Researcher: The target is a DUF3277 family protein from Burkholderiales, possibly a single domain of it: MSDFLNFDDTYTKTALVLGVTATNFKTDDGKQIDQAKVTIYAELSGEMAVGGTGTQLLWGTSANAINLKNSGKQFPAMVELKVRKGARGLGKEAEEIVEFKYLQAARVVPVEPAKRAA

The starting nanobody, numbered sequentially along its chain, is: QVQLQESGGGLVQAGGSLRLSCKASGITLSMNLMTWYRQAPGKERELVALISPAGSTGTVDSVKGRFTISRDNVQNTVYLEMNNLKPEDTAVYYCNALVPKEFILYWGQGTQVTVSS

Predicted structure:
Amino acid sequence: MSDFLNFDDTYTKTALVLGVTATNFKTDDGKQIDQAKVTIYAELSGEMAVGGTGTQLLWGTSANAINLKNSGKQFPAMVELKVRKGARGLGKEAEEIVEFKYLQAARVVPVEPAKRAA
Amino acid sequence: QVQLQESGGGLVQAGGSLRLSCKASGITLSMNLMTWYRQAPGKERELVALISPAGSTGTVDSVKGRFTISRDNVQNTVYLEMNNLKPEDTAVYYCNALVPKEFILYWGQGTQVTVSS
């Protein structure tokens, strides 16, 4: 059972997710790319520095992104992520998402209609 | 009251360039996360680029190296400079502002970008 193969190198965090994208294509040299990428905006629960940056983490295959879109979930949103961290890696590519738990969409306030562009 | 007004869209040939602007009022750019999203006909809205309060920027892989987000804090305007445009970049482009402390998102009305072959 894949859910029970989590190692001690995982951690859970709440993140502001800006979007989830599916990628499924072949490269020019014939390599198949099939992945979901999650774009997060730094952890909001711990304000360690002024501002954050967008970070993309892998989340399995493109099916994860497609299933999420079919569920009707809206982004940006707060999401609880379980992340596997590489033992010796410190780069973003050494981390990947193993669980994705949607919590809450950001509250949307419509902007008043501005003058139409001329 | 917060307003976001996009401009700079239009029709352009493949390989061409456009610069989108998002003029904000009622909100300070250096205090908020500013992003560009786009939505092509029949497709879901997708993230394109972001600029953090501190000025750090990011783009999704599909536009990496072609699109650049920037801002002018004096003019309170965010820009999306789009180069080497492709027909698949055709979409309505939306500016938005996320106020992290309030967990509130403001959307602009969008500006159409059409790239012909």
């Amino acid at each position: 059972m894949s859910d029970f193969l989590n190692f001690d190198d995982t951690y859970t965090k709440t993140a502001l997710v800006l979007g989830v994208t599916a990628t499924n294509f072949k490269t020019d040299d014939g390599k198949q790319i099939d992945q979901a990428k999650v774009t997060i905006y730094a952890e909001l629960s711990g304000e360690m520095a002024v501002g954050g940056t967008g970070t993309q983490l892998l989340w399995g295959t493109s099916a994860n992104a497609i299933n999420l879109k079919n569920s009707g979930k809206q982004f940006p949103a707060m999401v609880e992520l379980k992340v596997r961290k590489g033992a010796r890696g410190l780069g973003k590519e050494a981390e990947e998402i193993v669980e994705f738990k949607y919590l809450q969409a950001a509250r949307v306030v419509p902007v008043e209609p501005a003058k139409r562009a001329a | 009251q917060v307003q976001l007004q996009e401009s700079g869209g239009g029709l352009v040939q493949a390989g061409g360039s456009l610069r989108l602007s998002c003029k904000a009022s009622g909100i300070t750019l250096s205090m908020n996360l500013m992003t560009w999203y786009r939505q092509a006909p029949g497709k879901e809205r997708e993230l394109v680029a972001l600029i953090s309060p501190a000025g750090s920027t990011g783009t999704v892989d599909s536009v990496k190296g072609r699109f650049t987000i920037s801002r002018d804090n004096v003019q309170n305007t965010v820009y999306l400079e789009m180069n080497n445009l492709k027909p698949e970049d055709t979409a309505v482009y939306y500016c938005n502002a996320l106020v992290p402390k309030e967990f509130i998102l403001y959307w602009g009305q969008g500006t159409q970008v059409t790239v012909s072959s």

Modeller: Every structure here is computed, and every verdict on binding comes from a predicted score for the interface, not a measurement.

Researcher: What happens with isoleucine 104 to alanine? This CDR3 residue of the binder lies against the target's Arg107 and Val109.

Modeller: The design is inferior to the starting sequence by the score, and the prediction cannot place it reliably. Alanine is probably too short to cover the valine and the hydrocarbon stem of the arginine.

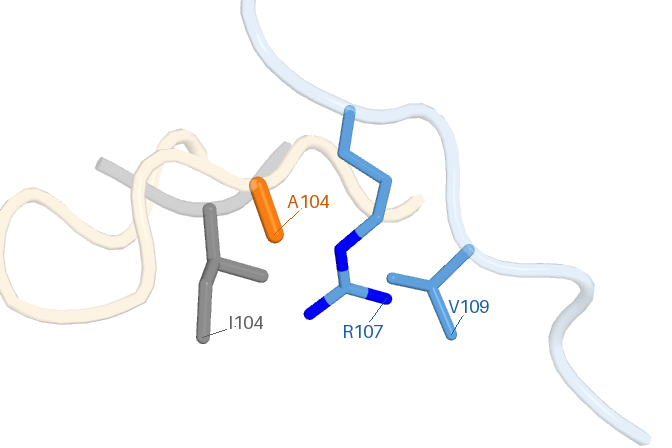
Isoleucine 104 to alanine beside target Arg107 and Val109, with the old side chain gray, the new one orange and target residues blue. Each close-up shows one of several predicted models, with close polar atoms joined by dashes; the text counts only contacts that most of the models share.

Researcher: And leucine 33 to lysine together with serine 56 to valine? Binder Leu33, in CDR1, touches target Leu18 and Tyr41, while Ser56, in CDR2, has no consistent partner.

Modeller: By the score, the pair is inferior to the parent sequence, and its placement is uncertain. A charge may be unwelcome against those hydrophobic side chains, but either substitution could be responsible.

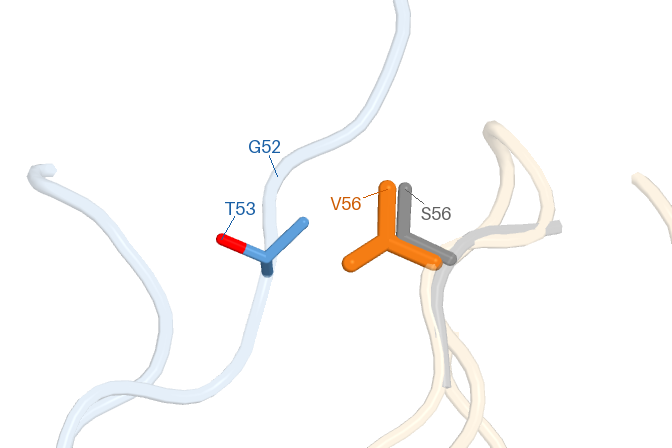
Serine 56 to valine near target Gly52 and Thr53, with the variant laid onto the parent's pose.

Researcher: What about serine 52 to leucine with alanine 54 to tyrosine, both in CDR2? The serine grazes target Tyr41, and the alanine makes no lasting contact.

Modeller: This design is inferior, with no trustworthy docking geometry. Larger side chains may crowd the loop against the target, though their effects cannot be separated.

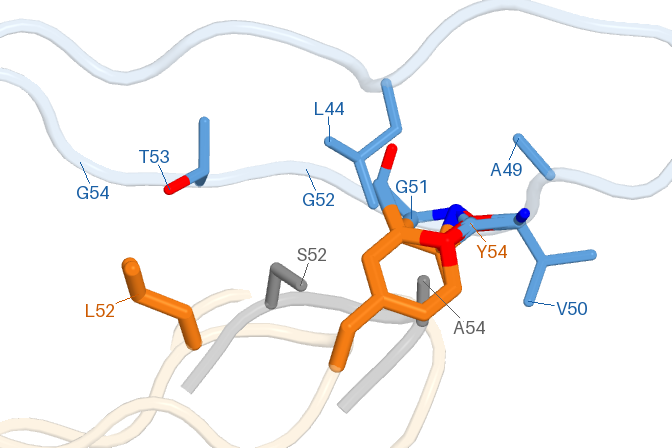
Serine 52 to leucine and alanine 54 to tyrosine, with target Leu44 and the stretch from Ala49 to Gly54.

Researcher: Between them, the binder's Pro53 rests on target Tyr41. How does proline 53 to serine fare?

Modeller: It is level with the parent sequence. Serine only brushes Tyr41, and binder Gln5 leaves target Ala114. The proline ring's contact seems to contribute little, and the substitution is not kept.

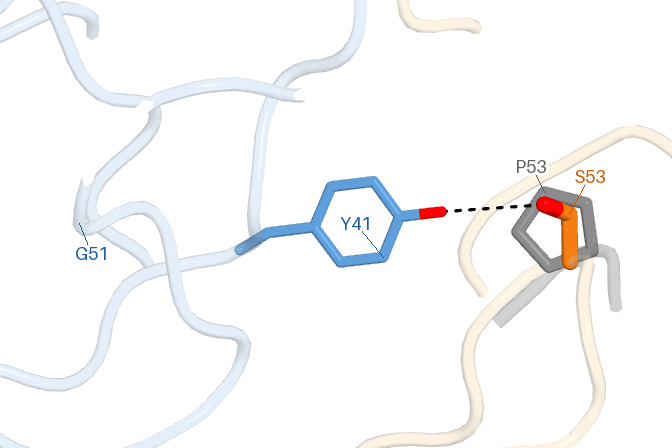
Proline 53 to serine beside target Tyr41 and Gly51.

Researcher: Take phenylalanine 103 to tyrosine, in CDR3. The ring sits among target Leu16, Ala77, Met78, Gln104, Ala105 and Ala106, and its backbone hydrogen-bonds to that of Arg107.

Modeller: The score is essentially unchanged, so the parent sequence stays. The pose shifts, however, and tyrosine keeps only Leu16 and Met78. The binder's Gln5, Glu44 and Gln109 also lose their partners. These losses do not explain the steady score.

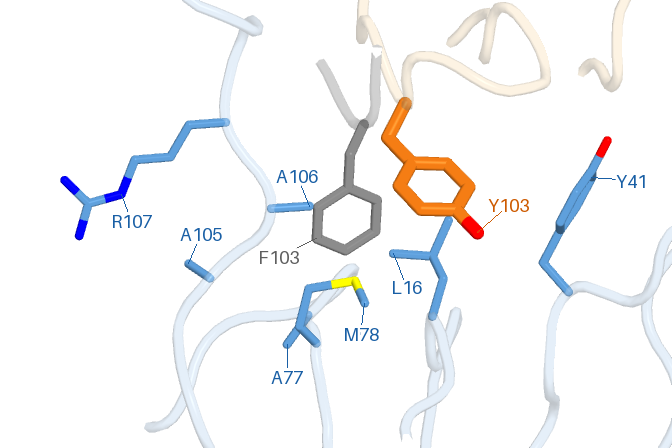
Phenylalanine 103 to tyrosine among target Leu16, Tyr41, Ala77, Met78 and Ala105 to Arg107.

Researcher: What does serine 52 to glutamine do alone, given the serine's faint contact with target Tyr41?

Modeller: It gives an inferior design whose position on the target is unresolved. Both a polar and a hydrophobic replacement have now appeared in inferior designs, which suggests limited room here, although only glutamine is isolated.

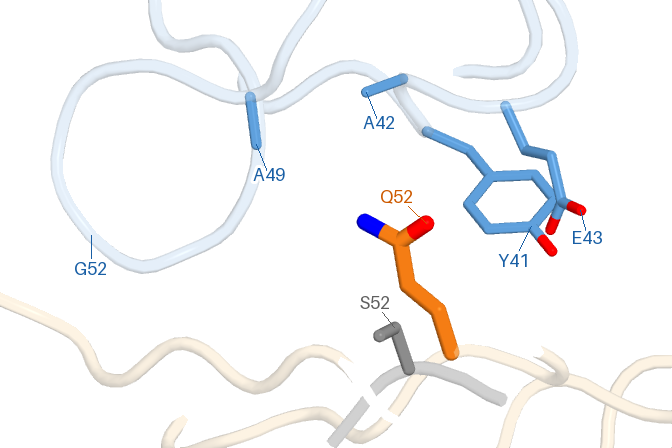
Serine 52 to glutamine near target Tyr41, Ala42, Glu43, Ala49 and Gly52.

Researcher: Next is leucine 105 to valine, in CDR3. The leucine touches target Pro76 and Val108, and its backbone pairs with Arg107 and Val109.

Modeller: This design is far superior by the score and becomes the parent sequence. Valine keeps those interactions and adds target Ala106. Elsewhere, binder Leu50 meets target Leu18 and Trp107 meets Val108, while binder Tyr37 and Gln109 release Pro76 and Pro113. Beta-branched residues favor an extended backbone, so valine may steady the strand-like pairing, and its shorter side chain may let the surfaces fit more closely.

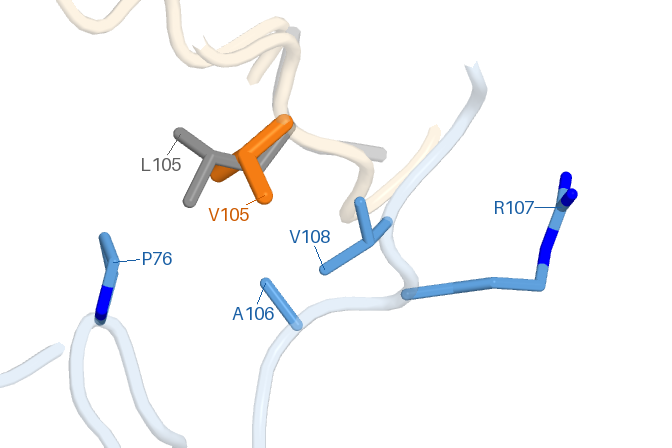
Leucine 105 to valine against target Pro76, Ala106, Arg107 and Val108.

Researcher: On that background, what about phenylalanine 103 to isoleucine? The ring now contacts target Ala77, Met78 and Gln104 to Ala106, with the backbone bond to Arg107.

Modeller: The score hardly separates it from the parent sequence, which stays. Isoleucine retains Met78, Ala106 and the backbone bond. Binder Tyr37 regains target Pro76, and Tyr106 loses Val111. A smaller hydrophobic side chain apparently covers enough of this patch.

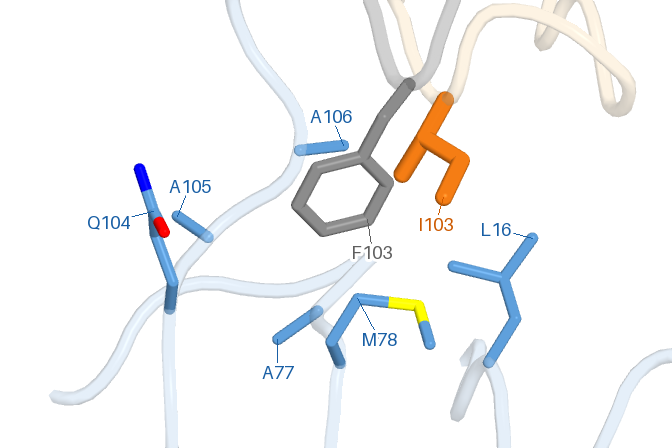
Phenylalanine 103 to isoleucine among target Leu16, Ala77, Met78 and Gln104 to Ala106.

Researcher: And proline 53 to tryptophan, where the binder leans on target Tyr41?

Modeller: The result is inferior by the score. Tryptophan still touches Tyr41, and binder Ala54 gains target Val50, but Phe103 slips off target Gln104. Since serine is tolerated, the bulk of the indole is a likelier cause than the loss of proline.

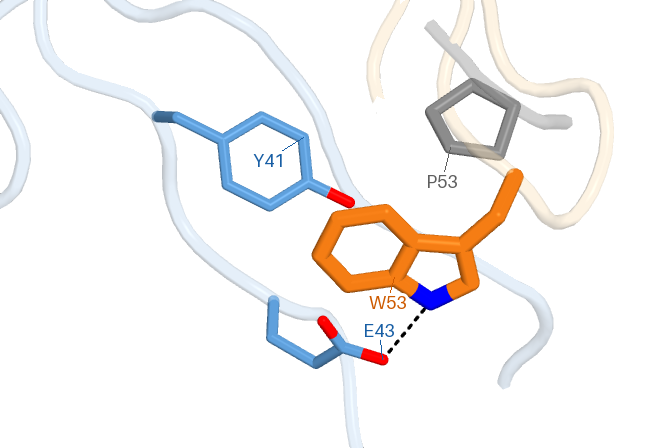
Proline 53 to tryptophan beside target Tyr41 and Glu43.

Researcher: Binder Thr35, in CDR1, has no regular contact with the target. What comes of threonine 35 to histidine?

Modeller: A far inferior design, for which no dependable pose emerges. There is no lost threonine contact to explain it. The ring may crowd neighboring binder residues or the target's Leu18.

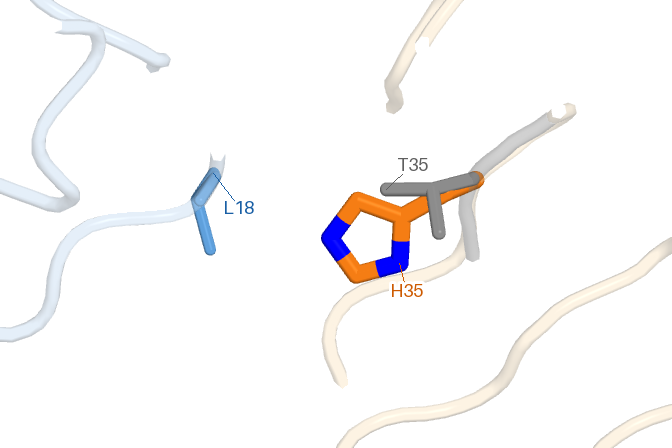
Threonine 35 to histidine near target Leu18.

Researcher: Consider leucine 33 to valine with glycine 58 to leucine. Binder Leu33 touches target Leu18 and Tyr41, and Gly58, in CDR2, has no stable partner.

Modeller: Together they are superior by the score, and both pass into the parent sequence. Val33 keeps only Tyr41, while Leu58 lies across the target's strand residues Thr39, Gly54, Thr55 and Gln56. Covering that surface plausibly helps, but neither substitution appears alone, so the credit belongs to the pair.

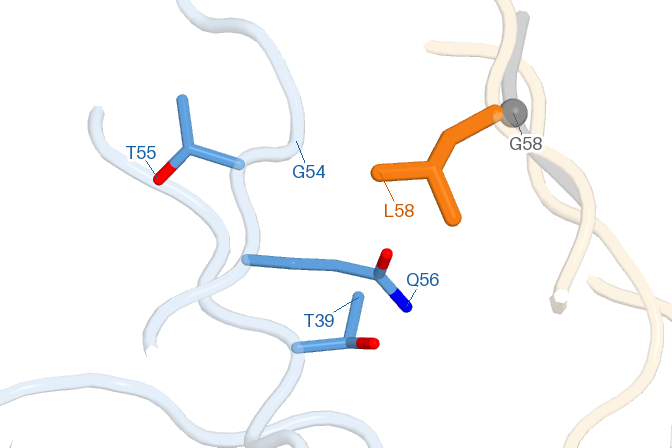
Glycine 58 to leucine against target Thr39, Gly54, Thr55 and Gln56.

Researcher: Then valine 33 to methionine, replacing a binder side chain that touches just target Tyr41?

Modeller: It ties with the parent sequence, and valine stays. Methionine reaches target Leu18, Tyr41 and Thr53, and binder Ser52 also meets Thr53. However, binder Leu47 and Leu50 lose target Leu18, and Gln1 loses Glu112. The longer side chain seems to trade one set of contacts for another.

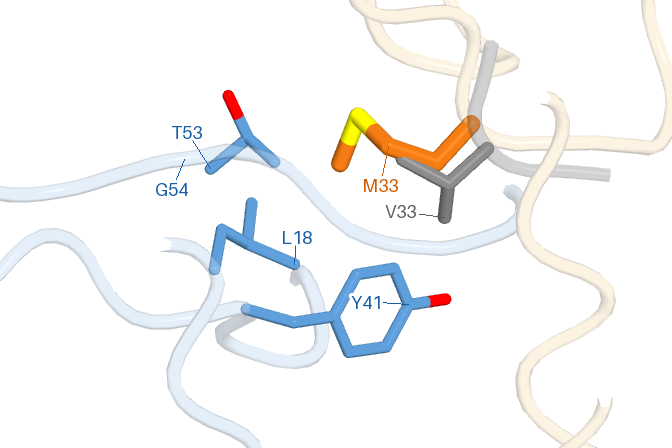
Valine 33 to methionine among target Leu18, Tyr41, Thr53 and Gly54.

Researcher: In CDR3, binder Leu98 nestles against target Leu16 and Pro76. How does leucine 98 to glutamine compare?

Modeller: By the score it is far inferior. Glutamine holds Pro76 but loses Leu16, and binder Val105 parts from target Ala106. An amide is probably costly to bury in this hydrophobic cluster without a hydrogen-bond partner.

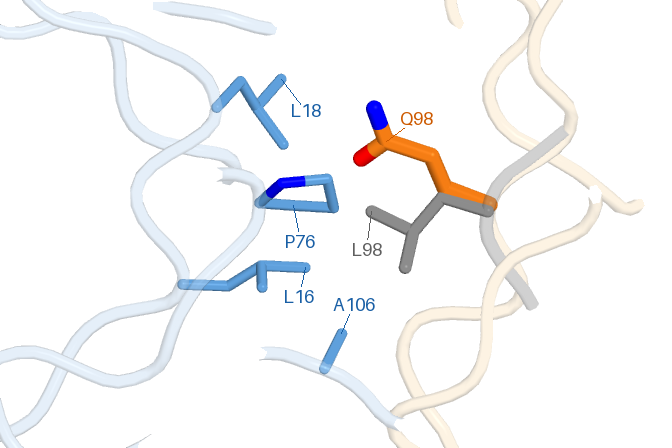
Leucine 98 to glutamine among target Leu16, Leu18, Pro76 and Ala106.

Researcher: What about isoleucine 104 to aspartate, at the binder position facing target Arg107 and Val109?

Modeller: The design is comparable to the parent sequence and is not adopted. Aspartate forms a salt bridge with Arg107 and still touches Val109, though binder Phe103 loses target Gln104. Charge pairing may make up for reduced hydrophobic contact, a compensation alanine cannot offer.

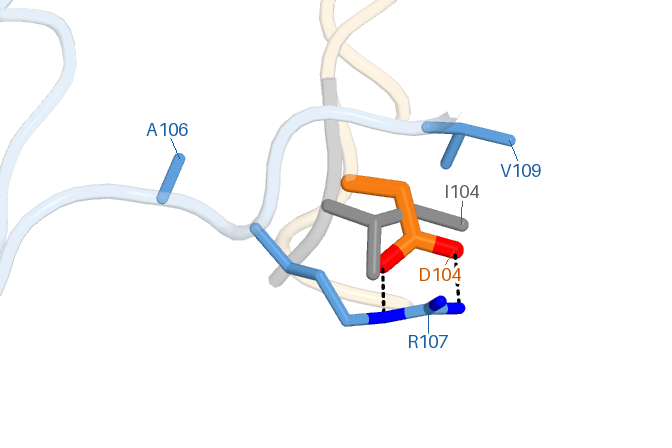
Isoleucine 104 to aspartate beside target Ala106, Arg107 and Val109.

Researcher: Binder Leu50, in CDR2, contacts target Leu18 and Gly54. What follows from leucine 50 to phenylalanine?

Modeller: No real change in the score, so leucine remains. The ring keeps both contacts and adds target Thr39. There appears to be room for it, but leucine may already cover the part that matters.

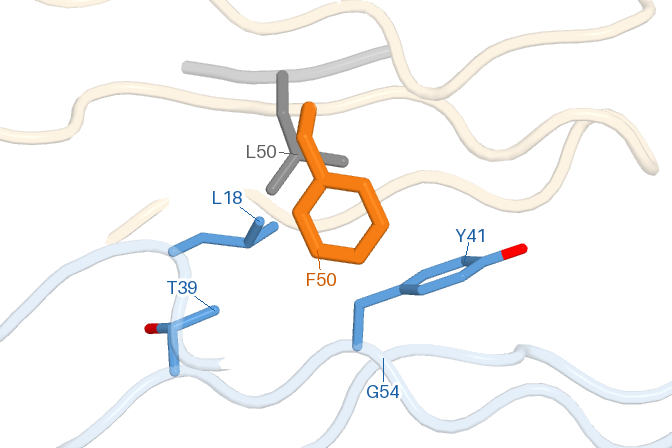
Leucine 50 to phenylalanine against target Leu18, Thr39, Tyr41 and Gly54.

Researcher: And tyrosine 106 to phenylalanine? That CDR3 ring lies along target Val109 and Val111.

Modeller: The two designs are on a par, and the parent sequence stands. Phenylalanine touches the same valines, suggesting that the ring does the work and the hydroxyl is dispensable.

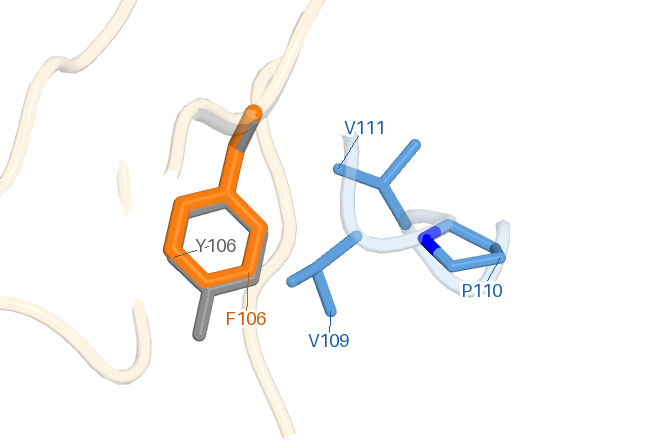
Tyrosine 106 to phenylalanine along target Val109, Pro110 and Val111.

Researcher: What of proline 53 to glutamine with phenylalanine 103 to aspartate? The proline touches target Tyr41. The phenylalanine contacts target Leu16, Ala77, Met78 and Gln104 to Ala106, and pairs its backbone with Arg107.

Modeller: The combination is far inferior by the score. Gln53 hydrogen-bonds to target Tyr41 and the Gly52 backbone, and touches Gly51. Asp103 keeps only its backbone bond, while binder Leu50, Leu98 and Val105 lose target Leu18, Pro76 and Ala106, respectively. A charge on that largely nonpolar patch is the likelier cause, though the pair leaves this unproven.

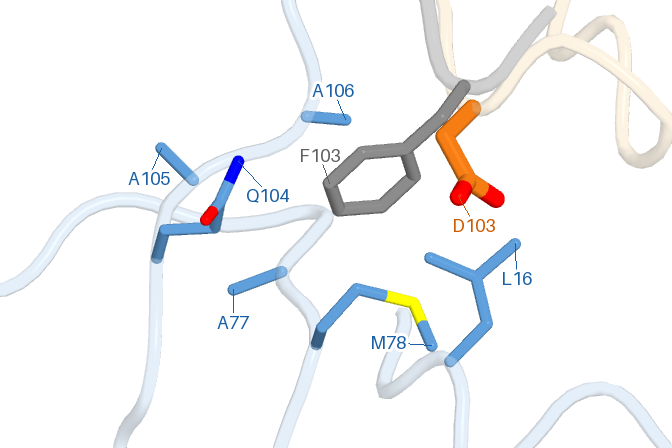
Phenylalanine 103 to aspartate among target Leu16, Ala77, Met78 and Gln104 to Ala106.

Researcher: And leucine 98 to aspartate, where the binder meets target Leu16 and Pro76?

Modeller: That design is far inferior to the parent sequence, and the prediction fails to settle on a placement. As with glutamine, the likely problem is stripping water from a polar group to bury it among nonpolar neighbors.

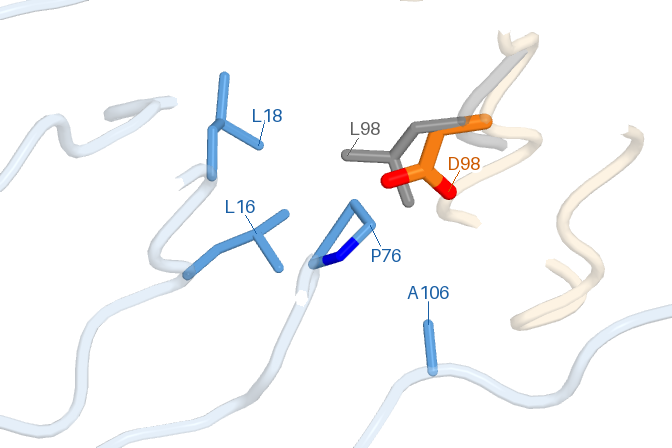
Leucine 98 to aspartate near target Leu16, Leu18, Pro76 and Ala106, with the variant laid onto the parent's pose.

Researcher: Which design is best overall?

Modeller: The one carrying leucine 105 to valine, leucine 33 to valine and glycine 58 to leucine. It is far superior to the start by the score, and its interface is predicted with confidence.

Its sequence is: QVQLQESGGGLVQAGGSLRLSCKASGITLSMNVMTWYRQAPGKERELVALISPAGSTLTVDSVKGRFTISRDNVQNTVYLEMNNLKPEDTAVYYCNALVPKEFIVYWGQGTQVTVSS

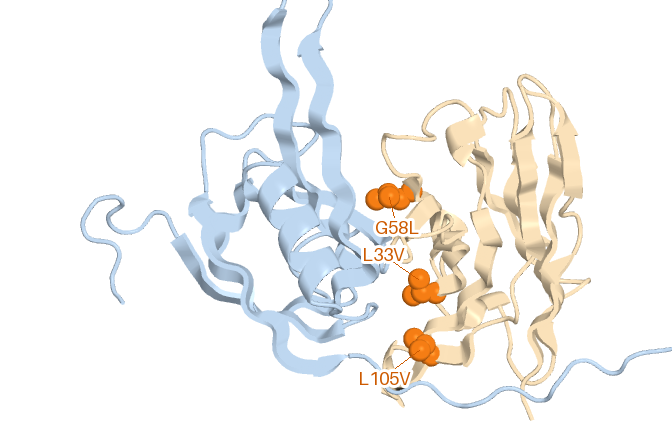
The whole final complex, with the target pale blue, the binder pale orange and the side chains that differ from the start as orange spheres.

Researcher: What does this target want from a binder?

Modeller: The predictions favor a CDR3 that pairs its backbone with target Arg107 and Val109, with compact, beta-branched valine at binder position 105. Around it they favor hydrophobic side chains: leucine at 98 against target Leu16 and Pro76, phenylalanine, tyrosine or isoleucine at 103 against Met78, and an aromatic ring at 106. Binder position 104 takes isoleucine or aspartate, both of which engage target Arg107 and Val109.

On the target's strands, they favor valine or methionine at binder position 33 against Tyr41, leucine or phenylalanine at 50 against Leu18, and leucine at 58 over Thr39 and Gly54 to Gln56, whose benefit is seen only jointly with Val33. The binder's framework adds modelled salt bridges, from Glu46 to target Lys69 and from Asp61 to Lys37, though no substitution probes them.

The predictions disfavor polar or charged residues at binder position 98, alanine at 104, histidine at 35, larger side chains at 52 and tryptophan at 53. Charges at 33 and 103 are also suspect, on the weaker evidence of paired substitutions.